# Fitting a nanobody to a helical antitoxin surface

How can a binder cover oily side chains while also satisfying the charged groups beside them? Burying nonpolar surface is generally favorable, but taking water away from a charge is costly unless a polar partner replaces it. This mostly helical site mixes both kinds of chemistry. It belongs to an antitoxin Xre/MbcA/ParS-like toxin-binding domain-containing protein from Xanthomonadaceae.

Target sequence: MTPQALERRVLALAAGIVADPEKIDAWYRSDPIAVLGGRTAQTLVAAGAGHEVVGFLLDVLRLERTS

Starting nanobody (VHH): QVQLQESGGGLVQAGGSLRLSCAASGQISRILYLGWFRQAPGKEREFVALISTVRGTRYYADSVQGRFTISRDNAETTVYLQMNSLKPEDTAVYYCAALEIPRGGLSPSYIYWGQGTQVTVSS

The two are predicted to dock like this:
């Protein structure tokens, strides 16, 4: 999967959790993900590790739906 | 309100092993991660190991990868940290942590902390 395709999937999954596109964009570019080495989603996707971001988001989505 | 109760700390010689336990109770439905942070004297509290409550994915700090193993008992909300090949650099107060994620959020916004348990590794 290309980095662009992973980026689109990451942003689509985040949109299932957060309603505000500006907050999604800020998170994508700027928020460290502690369990993924403190790197941002953008950095991880660019480094070929976008599937780790997808896994993280799937956990958050599952928690959102079951709680 | 989440309550965390740690046990298992102590004094051990370098190369030795310890097992920490943490029982989590209370309103845990929004807790995404359970695990451990540590704080050495004069240093900031740092991530050690976390386990996802959803899929059980395990995450480790680089400094402990291959030496420490996090696990949990699915019948109870107890997490364990098996610490092998201990080094003097592992000396710290170890805090159980529960990371709560807010509804509609992408990052844990609040961390519940245990009281901490001292681990001392002598050379």
């Amino acid at each position: 999967m290309t980095p662009q395709a992973l980026e689109r999937r990451v942003l689509a999954l985040a949109a299932g959790i957060v309603a505000d596109p500006e907050k999604i964009d800020a998170w994508y570019r700027s928020d460290p993900i502690a369990v993924l080495g403190g790197r941002t989603a953008q950095t991880l996707v660019a480094a070929g590790a976008g599937h780790e971001v997808v896994g993280f988001l799937l956990d958050v989505l599952r928690l959102e739906r079951t709680s | 309100q989440v309550q965390l109760q740690e046990s298992g700390g102590g004094l051990v010689q370098a190369g030795g092993s310890l097992r920490l336990s943490c029982a989590a109770s209370g309103q845990i439905s929004r807790i995404l991660y359970l695990g451990w942070f540590r704080q050495a004297p004069g240093k900031e509290r740092e991530f050690v190991a976390l386990i996802s409550t959803v899929r059980g994915t395990r995450y480790y700090a680089d400094s402990v990868q291959g030496r420490f193993t996090i696990s949990r008992d699915n019948a109870e909300t107890t997490v364990y940290l098996q610490m092998n090949s201990l080094k003097p650099e592992d000396t710290a107060v170890y805090y159980c942590a529960a990371l709560e994620i807010p509804r509609g959020g992408l990052s844990p916004s609040y961390i519940y902390w245990g009281q901490g348990t001292q681990v001392t590794v002598s050379s």

All structures and binding effects described here are inferred by computation, and none has been measured. Numbering is sequential along each chain and follows no antibody scheme. Every substitution is in the binder, and each mutant is compared with the parent sequence, meaning the best design so far.

## Y33I and R55N

What happens when Y33I in CDR1 accompanies R55N in CDR2?

Prediction: The mutant ranks far lower, and the parent sequence stays. In the parent, binder Tyr33 rests against target Val35 and Phe56, while binder Arg55 forms a salt bridge with target Asp59. The mutant cannot be placed reliably on the target. Losing the ring, the charge or both could be responsible.

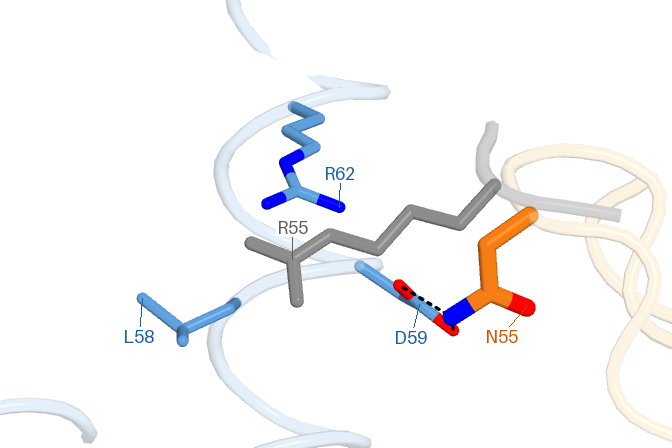
R55N is shown with the old side chain gray, the new one orange, and target Leu58, Asp59 and Arg62 blue. The close-ups each come from a single predicted structure, whose polar contacts are dashed; only those that persist from model to model count as bonds in the text.

## V54A and G105D

How does the binder respond to V54A in CDR2 with G105D in CDR3?

Prediction: It ranks about the same, so neither substitution is kept. Ala54 retains valine's contacts with target Asp59 and Arg62 but no longer reaches Leu63. Asp105, like the glycine, only grazes the target. Gains elsewhere, including a hydrogen bond from binder Thr57 to target Asp59, may offset the loss.

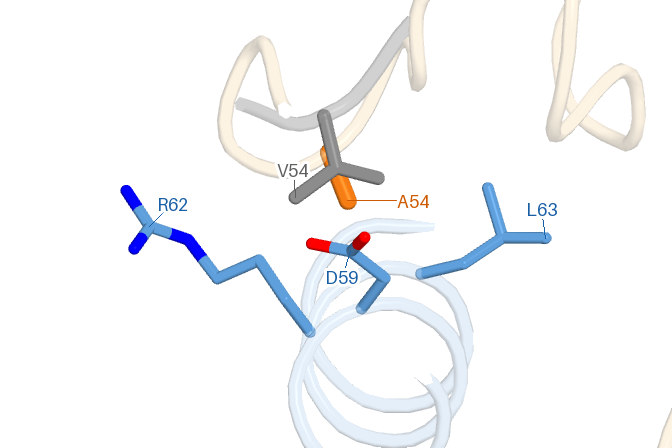
V54A is shown beside target Asp59, Arg62 and Leu63.

## I28L and Y33W

What follows from making both I28L and Y33W in CDR1?

Prediction: This mutant is expected to be a stronger binder and becomes the parent sequence. Position 28 makes no lasting contact in either form. Trp33 stays on target Phe56 while giving up Val35. Binder Leu32 now reaches target Val60, and binder Thr57 and Tyr59 hydrogen-bond to target Asp59. The larger ring may reseat the loops, although neither substitution is tested alone.

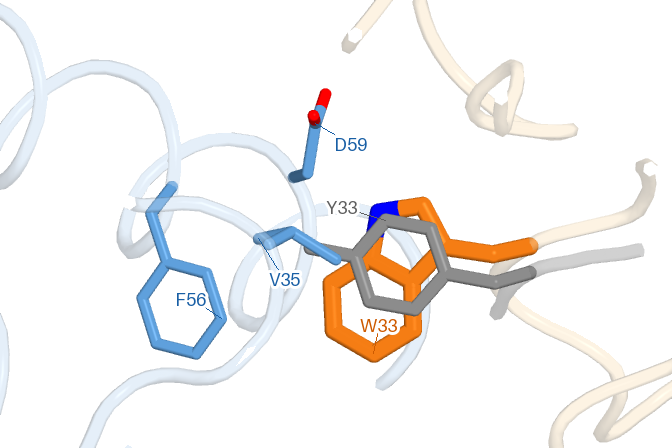
Y33W appears with target Val35, Phe56 and Asp59.

## I101Y

What does an aromatic ring do in CDR3, through I101Y?

Prediction: The substitution is expected to enhance affinity and is carried forward. Ile101 touches target Val60, whereas Tyr101 spans both Val60 and Phe56, which lie a helical turn apart. Fuller coverage of this nonpolar patch probably explains the gain.

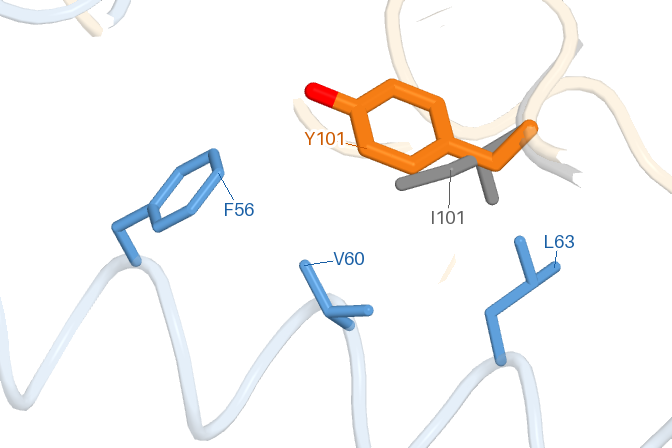
I101Y is drawn with target Phe56, Val60 and Leu63.

## V54T

Does it matter if V54T puts a hydroxyl into CDR2?

Prediction: The mutant scores level with the parent sequence, which is retained. Threonine, similar in size to valine, still lies against target Arg62 and Leu63 and adds hydrogen bonds to the side chain and backbone of target Asp59. These may only repay the cost of removing water from the hydroxyl.

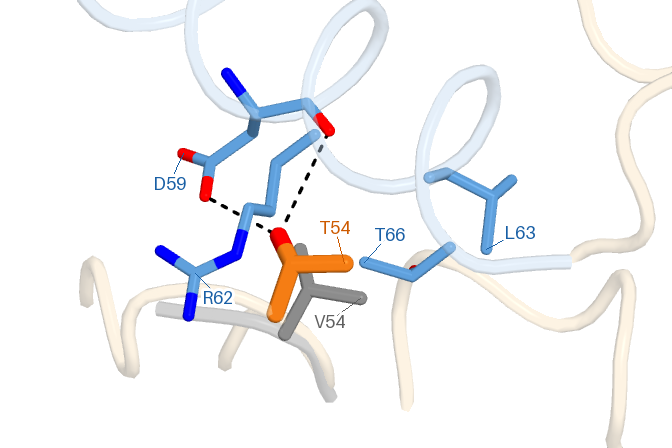
V54T is shown near target Asp59, Arg62, Leu63 and Thr66.

## S29D

How does a negative charge from S29D affect CDR1?

Prediction: Expected affinity is essentially unchanged, and serine stays. Both side chains merely brush target Leu63 and Ser67, which suggests that this position sits at the rim of the interface.

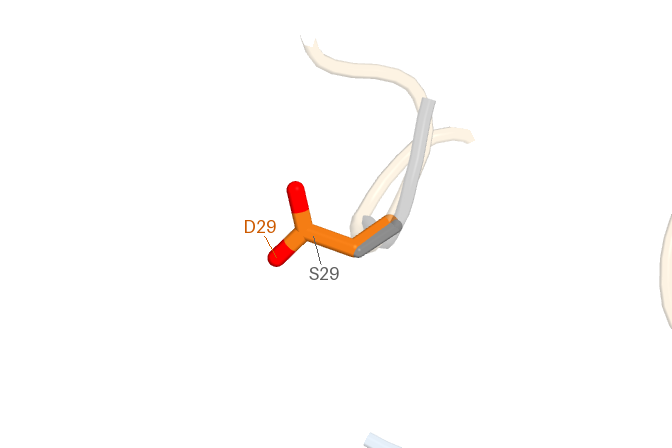
S29D is shown with no target residue near enough to draw.

## L32R

What comes of L32R in CDR1?

Prediction: The mutant is expected to be a much weaker binder and is set aside. Binder Leu32 nestles against target Asp59, Val60 and Leu63, but with arginine no dependable binding arrangement emerges. Despite the nearby acid, a long charged side chain seems poorly suited to this partly nonpolar spot.

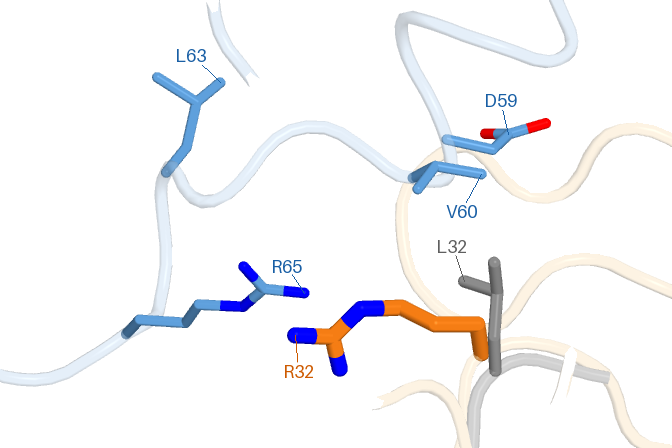
L32R appears with target Asp59, Val60, Leu63 and Arg65.

## R55Q and R103T

What if R55Q in CDR2 is paired with R103T in CDR3?

Prediction: The pair scores below the parent sequence and is dropped. Gln55 hydrogen-bonds to target Arg62 but loses arginine's contact with Leu58. Thr103 gives up a salt bridge to target Glu64 and a hydrogen bond to the backbone of target Ser67. Removing positive charge beside an acidic helix plausibly hurts, though each substitution's share is unknown.

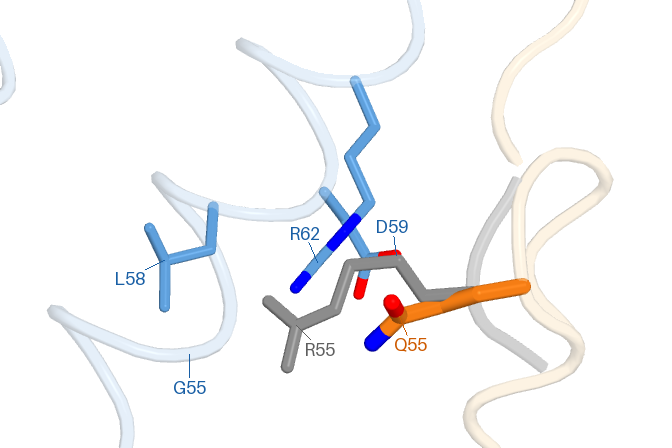
R55Q is drawn beside target Gly55, Leu58, Asp59 and Arg62.

## L32F and G105L

Where does a mutant with L32F in CDR1 and G105L in CDR3 rank?

Prediction: It ranks far lower and is not kept. In the parent, binder Leu32 fits against target Asp59, Val60 and Leu63, while binder Gly105 skims target Ile17, Val60 and Glu64. The mutant's position on the target is uncertain, so crowding at either site is only a possible explanation.

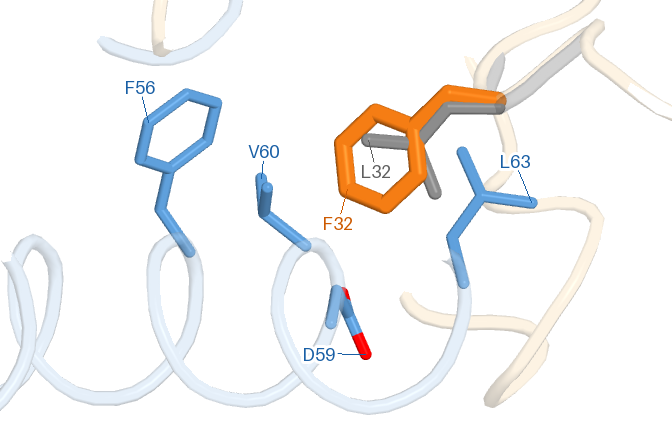
L32F is shown with target Phe56, Asp59, Val60 and Leu63.

## R30H

What is the effect of R30H in CDR1?

Prediction: It is expected to reduce affinity sharply, so arginine remains. Binder Arg30 lies along target Leu63, forms a salt bridge with Glu64 and hydrogen-bonds to Ser67. Histidine keeps only glancing contact with Leu63 and Ser67, probably because it is shorter and mostly uncharged.

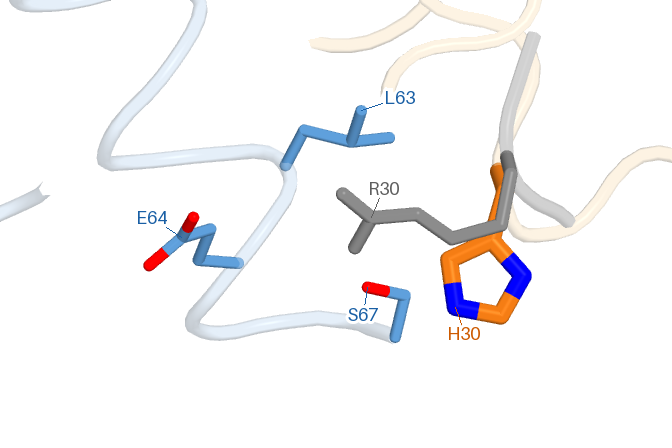
R30H appears beside target Leu63, Glu64 and Ser67.

## L50V and Y110R

How do L50V in CDR2 and Y110R in CDR3 fare together?

Prediction: The mutant scores far above the parent sequence and replaces it. Val50 touches target Val35 as leucine does, and position 110 has no persistent contact before or after. Elsewhere, binder Tyr59 gains contact with target Phe56 and a hydrogen bond to the backbone of target Glu52, while the backbone of binder Arg55 bonds to target Asp59. CDR2 may settle more closely, but the substituted residues' own contacts do not explain so large a gain.

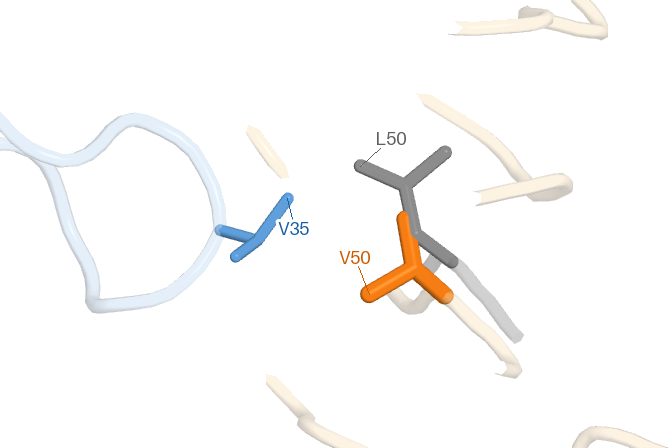
L50V is drawn next to target Val35.

## R30V and V54W

What results from R30V in CDR1 plus V54W in CDR2?

Prediction: A much weaker binder is expected, and both substitutions are discarded. Val30 loses arginine's hold on target Leu63, Glu64 and Ser67. Trp54 leaves valine's place against target Asp59, Arg62 and Leu63, and only brushes Thr66. The loss at position 30 echoes R30H, and tryptophan may also be too bulky.

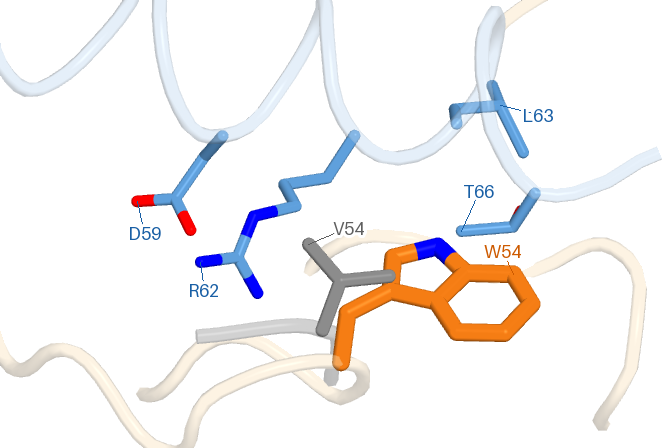
V54W is shown with target Asp59, Arg62, Leu63 and Thr66.

## S29T and Y59M

Do S29T in CDR1 and Y59M in CDR2 shift the ranking?

Prediction: The mutant ranks about equally and is not adopted. Thr29 remains peripheral. Met59 still covers target Val35, Leu36 and Phe56, although tyrosine's hydrogen bonds to the target backbone disappear. Nonpolar coverage may therefore be this position's main contribution.

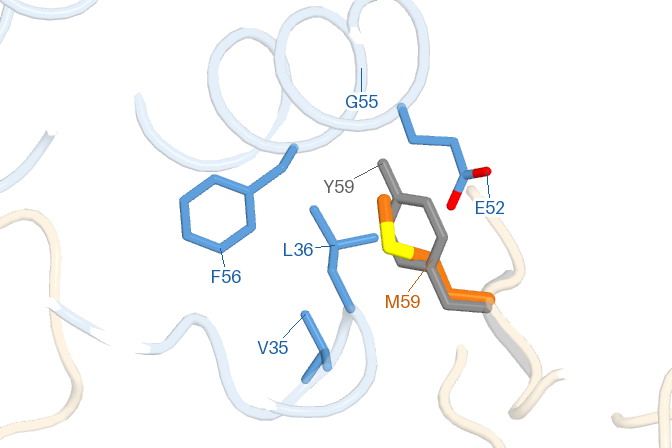
Y59M appears with target Val35, Leu36, Glu52, Gly55 and Phe56.

## L32A and Y101I

What happens with L32A in CDR1 and Y101I in CDR3?

Prediction: Together they are expected to reduce affinity, and the parent sequence stands. Ala32 loses leucine's contacts with target Asp59 and Val60 and scarcely reaches Leu63. Ile101 keeps target Val60 but lets go of Phe56, reversing the earlier substitution. Both probably leave the helix less well covered.

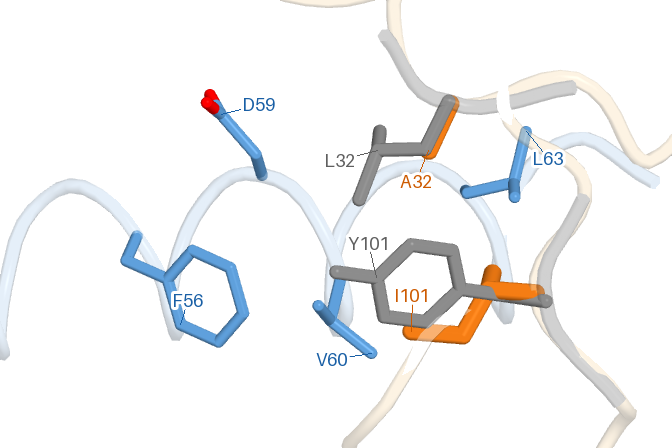
Y101I and L32A are drawn with target Phe56, Asp59, Val60 and Leu63.

## R55N and Y59D

How does CDR2 take R55N together with Y59D?

Prediction: This mutant scores far below the parent sequence and is rejected. Asn55 hydrogen-bonds to target Asp59 but lacks arginine's salt bridge and its reach to target Gly55, Leu58 and Arg62. The binder's new Asp59 abandons tyrosine's nonpolar contacts and sits near target Glu52. Lost packing and repulsion between like charges probably both contribute.

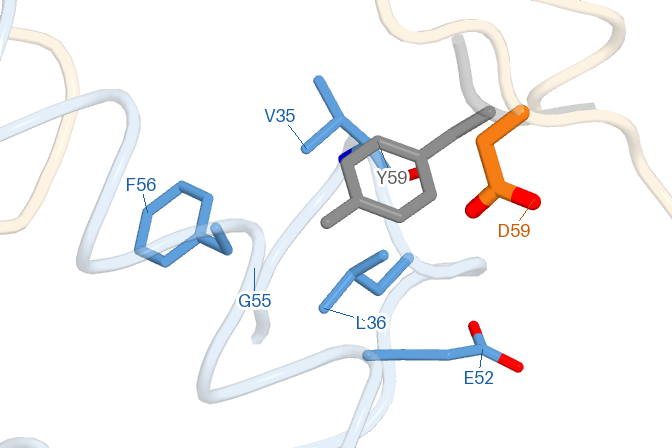
Y59D is shown near target Val35, Leu36, Glu52, Gly55 and Phe56.

## S29E and L99F

What do S29E in CDR1 and L99F in CDR3 do?

Prediction: Little change in affinity is expected, and neither is carried forward. Glu29 stays at the rim. Leu99 hardly meets target Val35, whereas Phe99 presses against both Ala34 and Val35. The added contact brings no clear benefit in this pairing.

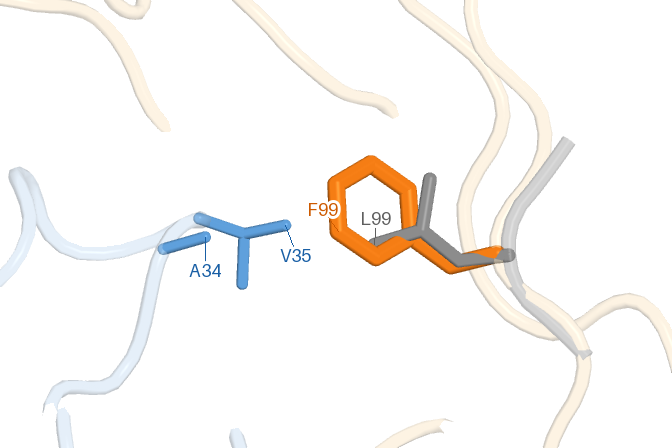
L99F appears beside target Ala34 and Val35.

## S29T and G104M

Where do S29T in CDR1 and G104M in CDR3 leave the design?

Prediction: It scores on a par with the parent sequence, which stays. Thr29 again only skirts target Leu63 and Ser67. Binder position 104 hydrogen-bonds to target Glu64 through its backbone, which may be why methionine serves as well as glycine.

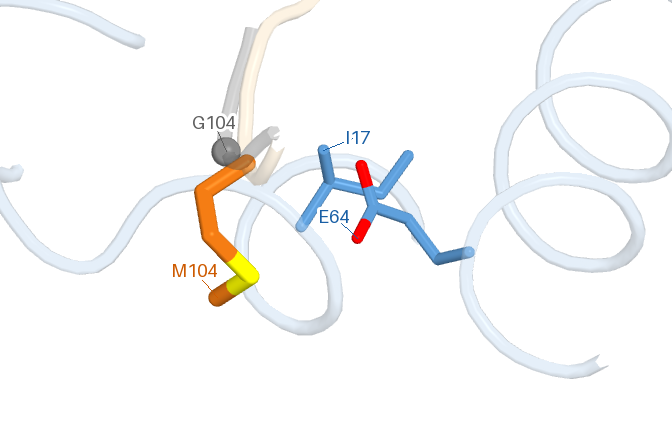
G104M is drawn with target Ile17 and Glu64.

## L32Y and L106M

What is the outcome of L32Y in CDR1 with L106M in CDR3?

Prediction: The mutant ranks far lower and is not retained. Tyr32 gains a hydrogen bond to target Glu64 but loses contact with Asp59. Met106 keeps target Ile17, Val18 and Trp27 and adds Ala14 and Leu57. However, binder Arg30 slips off target Leu63, and binder Val54 off target Asp59. The ring at position 32 may displace its neighbors, though methionine's effect cannot be separated.

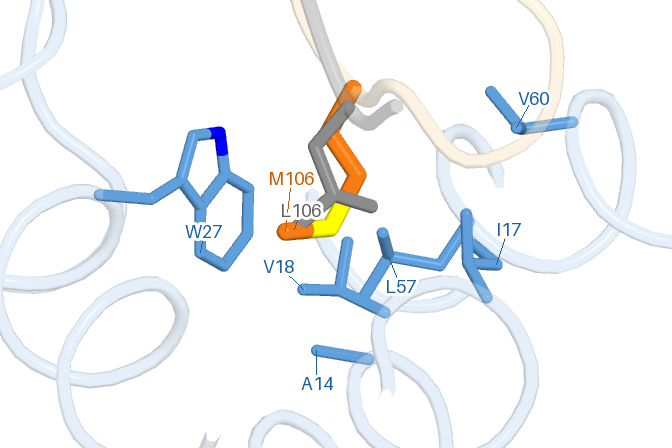
L106M is shown among target Ala14, Ile17, Val18, Trp27, Leu57 and Val60.

## What does this target want from a binder?

The best design overall carries I28L, Y33W, L50V, I101Y and Y110R. It ranks far higher than the starting nanobody, and its interface is modelled with confidence.

Final sequence: QVQLQESGGGLVQAGGSLRLSCAASGQLSRILWLGWFRQAPGKEREFVAVISTVRGTRYYADSVQGRFTISRDNAETTVYLQMNSLKPEDTAVYYCAALEYPRGGLSPSRIYWGQGTQVTVSS

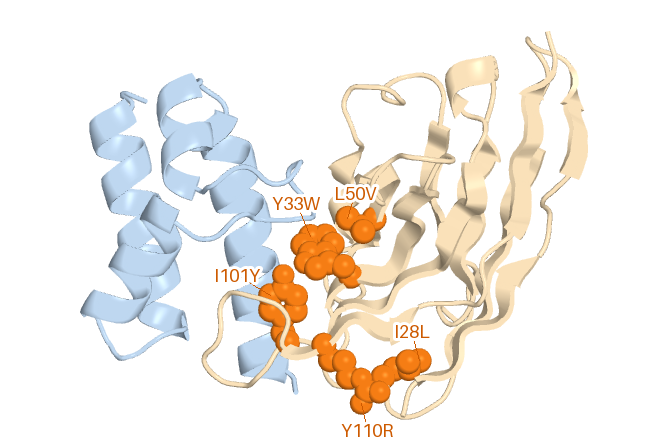
The final complex is shown with the target pale blue, the binder pale orange and the side chains that differ from the start as orange spheres.

The predictions favor closely fitted nonpolar side chains over target Phe56, Val60 and Leu63. The binder supplies leucine at 32 and aromatic rings at 33 and 101, with the most direct support for Tyr101. Alongside, binder position 59 suits tyrosine or methionine over target Val35 and Leu36, and binder Leu106 covers target Ile17, Val18 and Trp27.

They also favor long, positive partners for the helix's acids: binder Arg30 for target Glu64, and binder Arg55 for target Asp59. Hydrogen bonds from binder Ser52, Thr57, Arg103 and the backbone of Gly104 complete the polar network. Small side chains suit binder position 54, while position 29 tolerates every polar replacement tried.

The predictions argue against removing the arginines at 30 and 55, placing an acid near target Glu52, and possibly adding bulk at 54. Every mutant that replaces binder Leu32 also ranks lower. Extra contacts alone do not ensure higher predicted affinity, and the large gain with Val50 and Arg110 together suggests that residues with little direct contact can still shape the fit.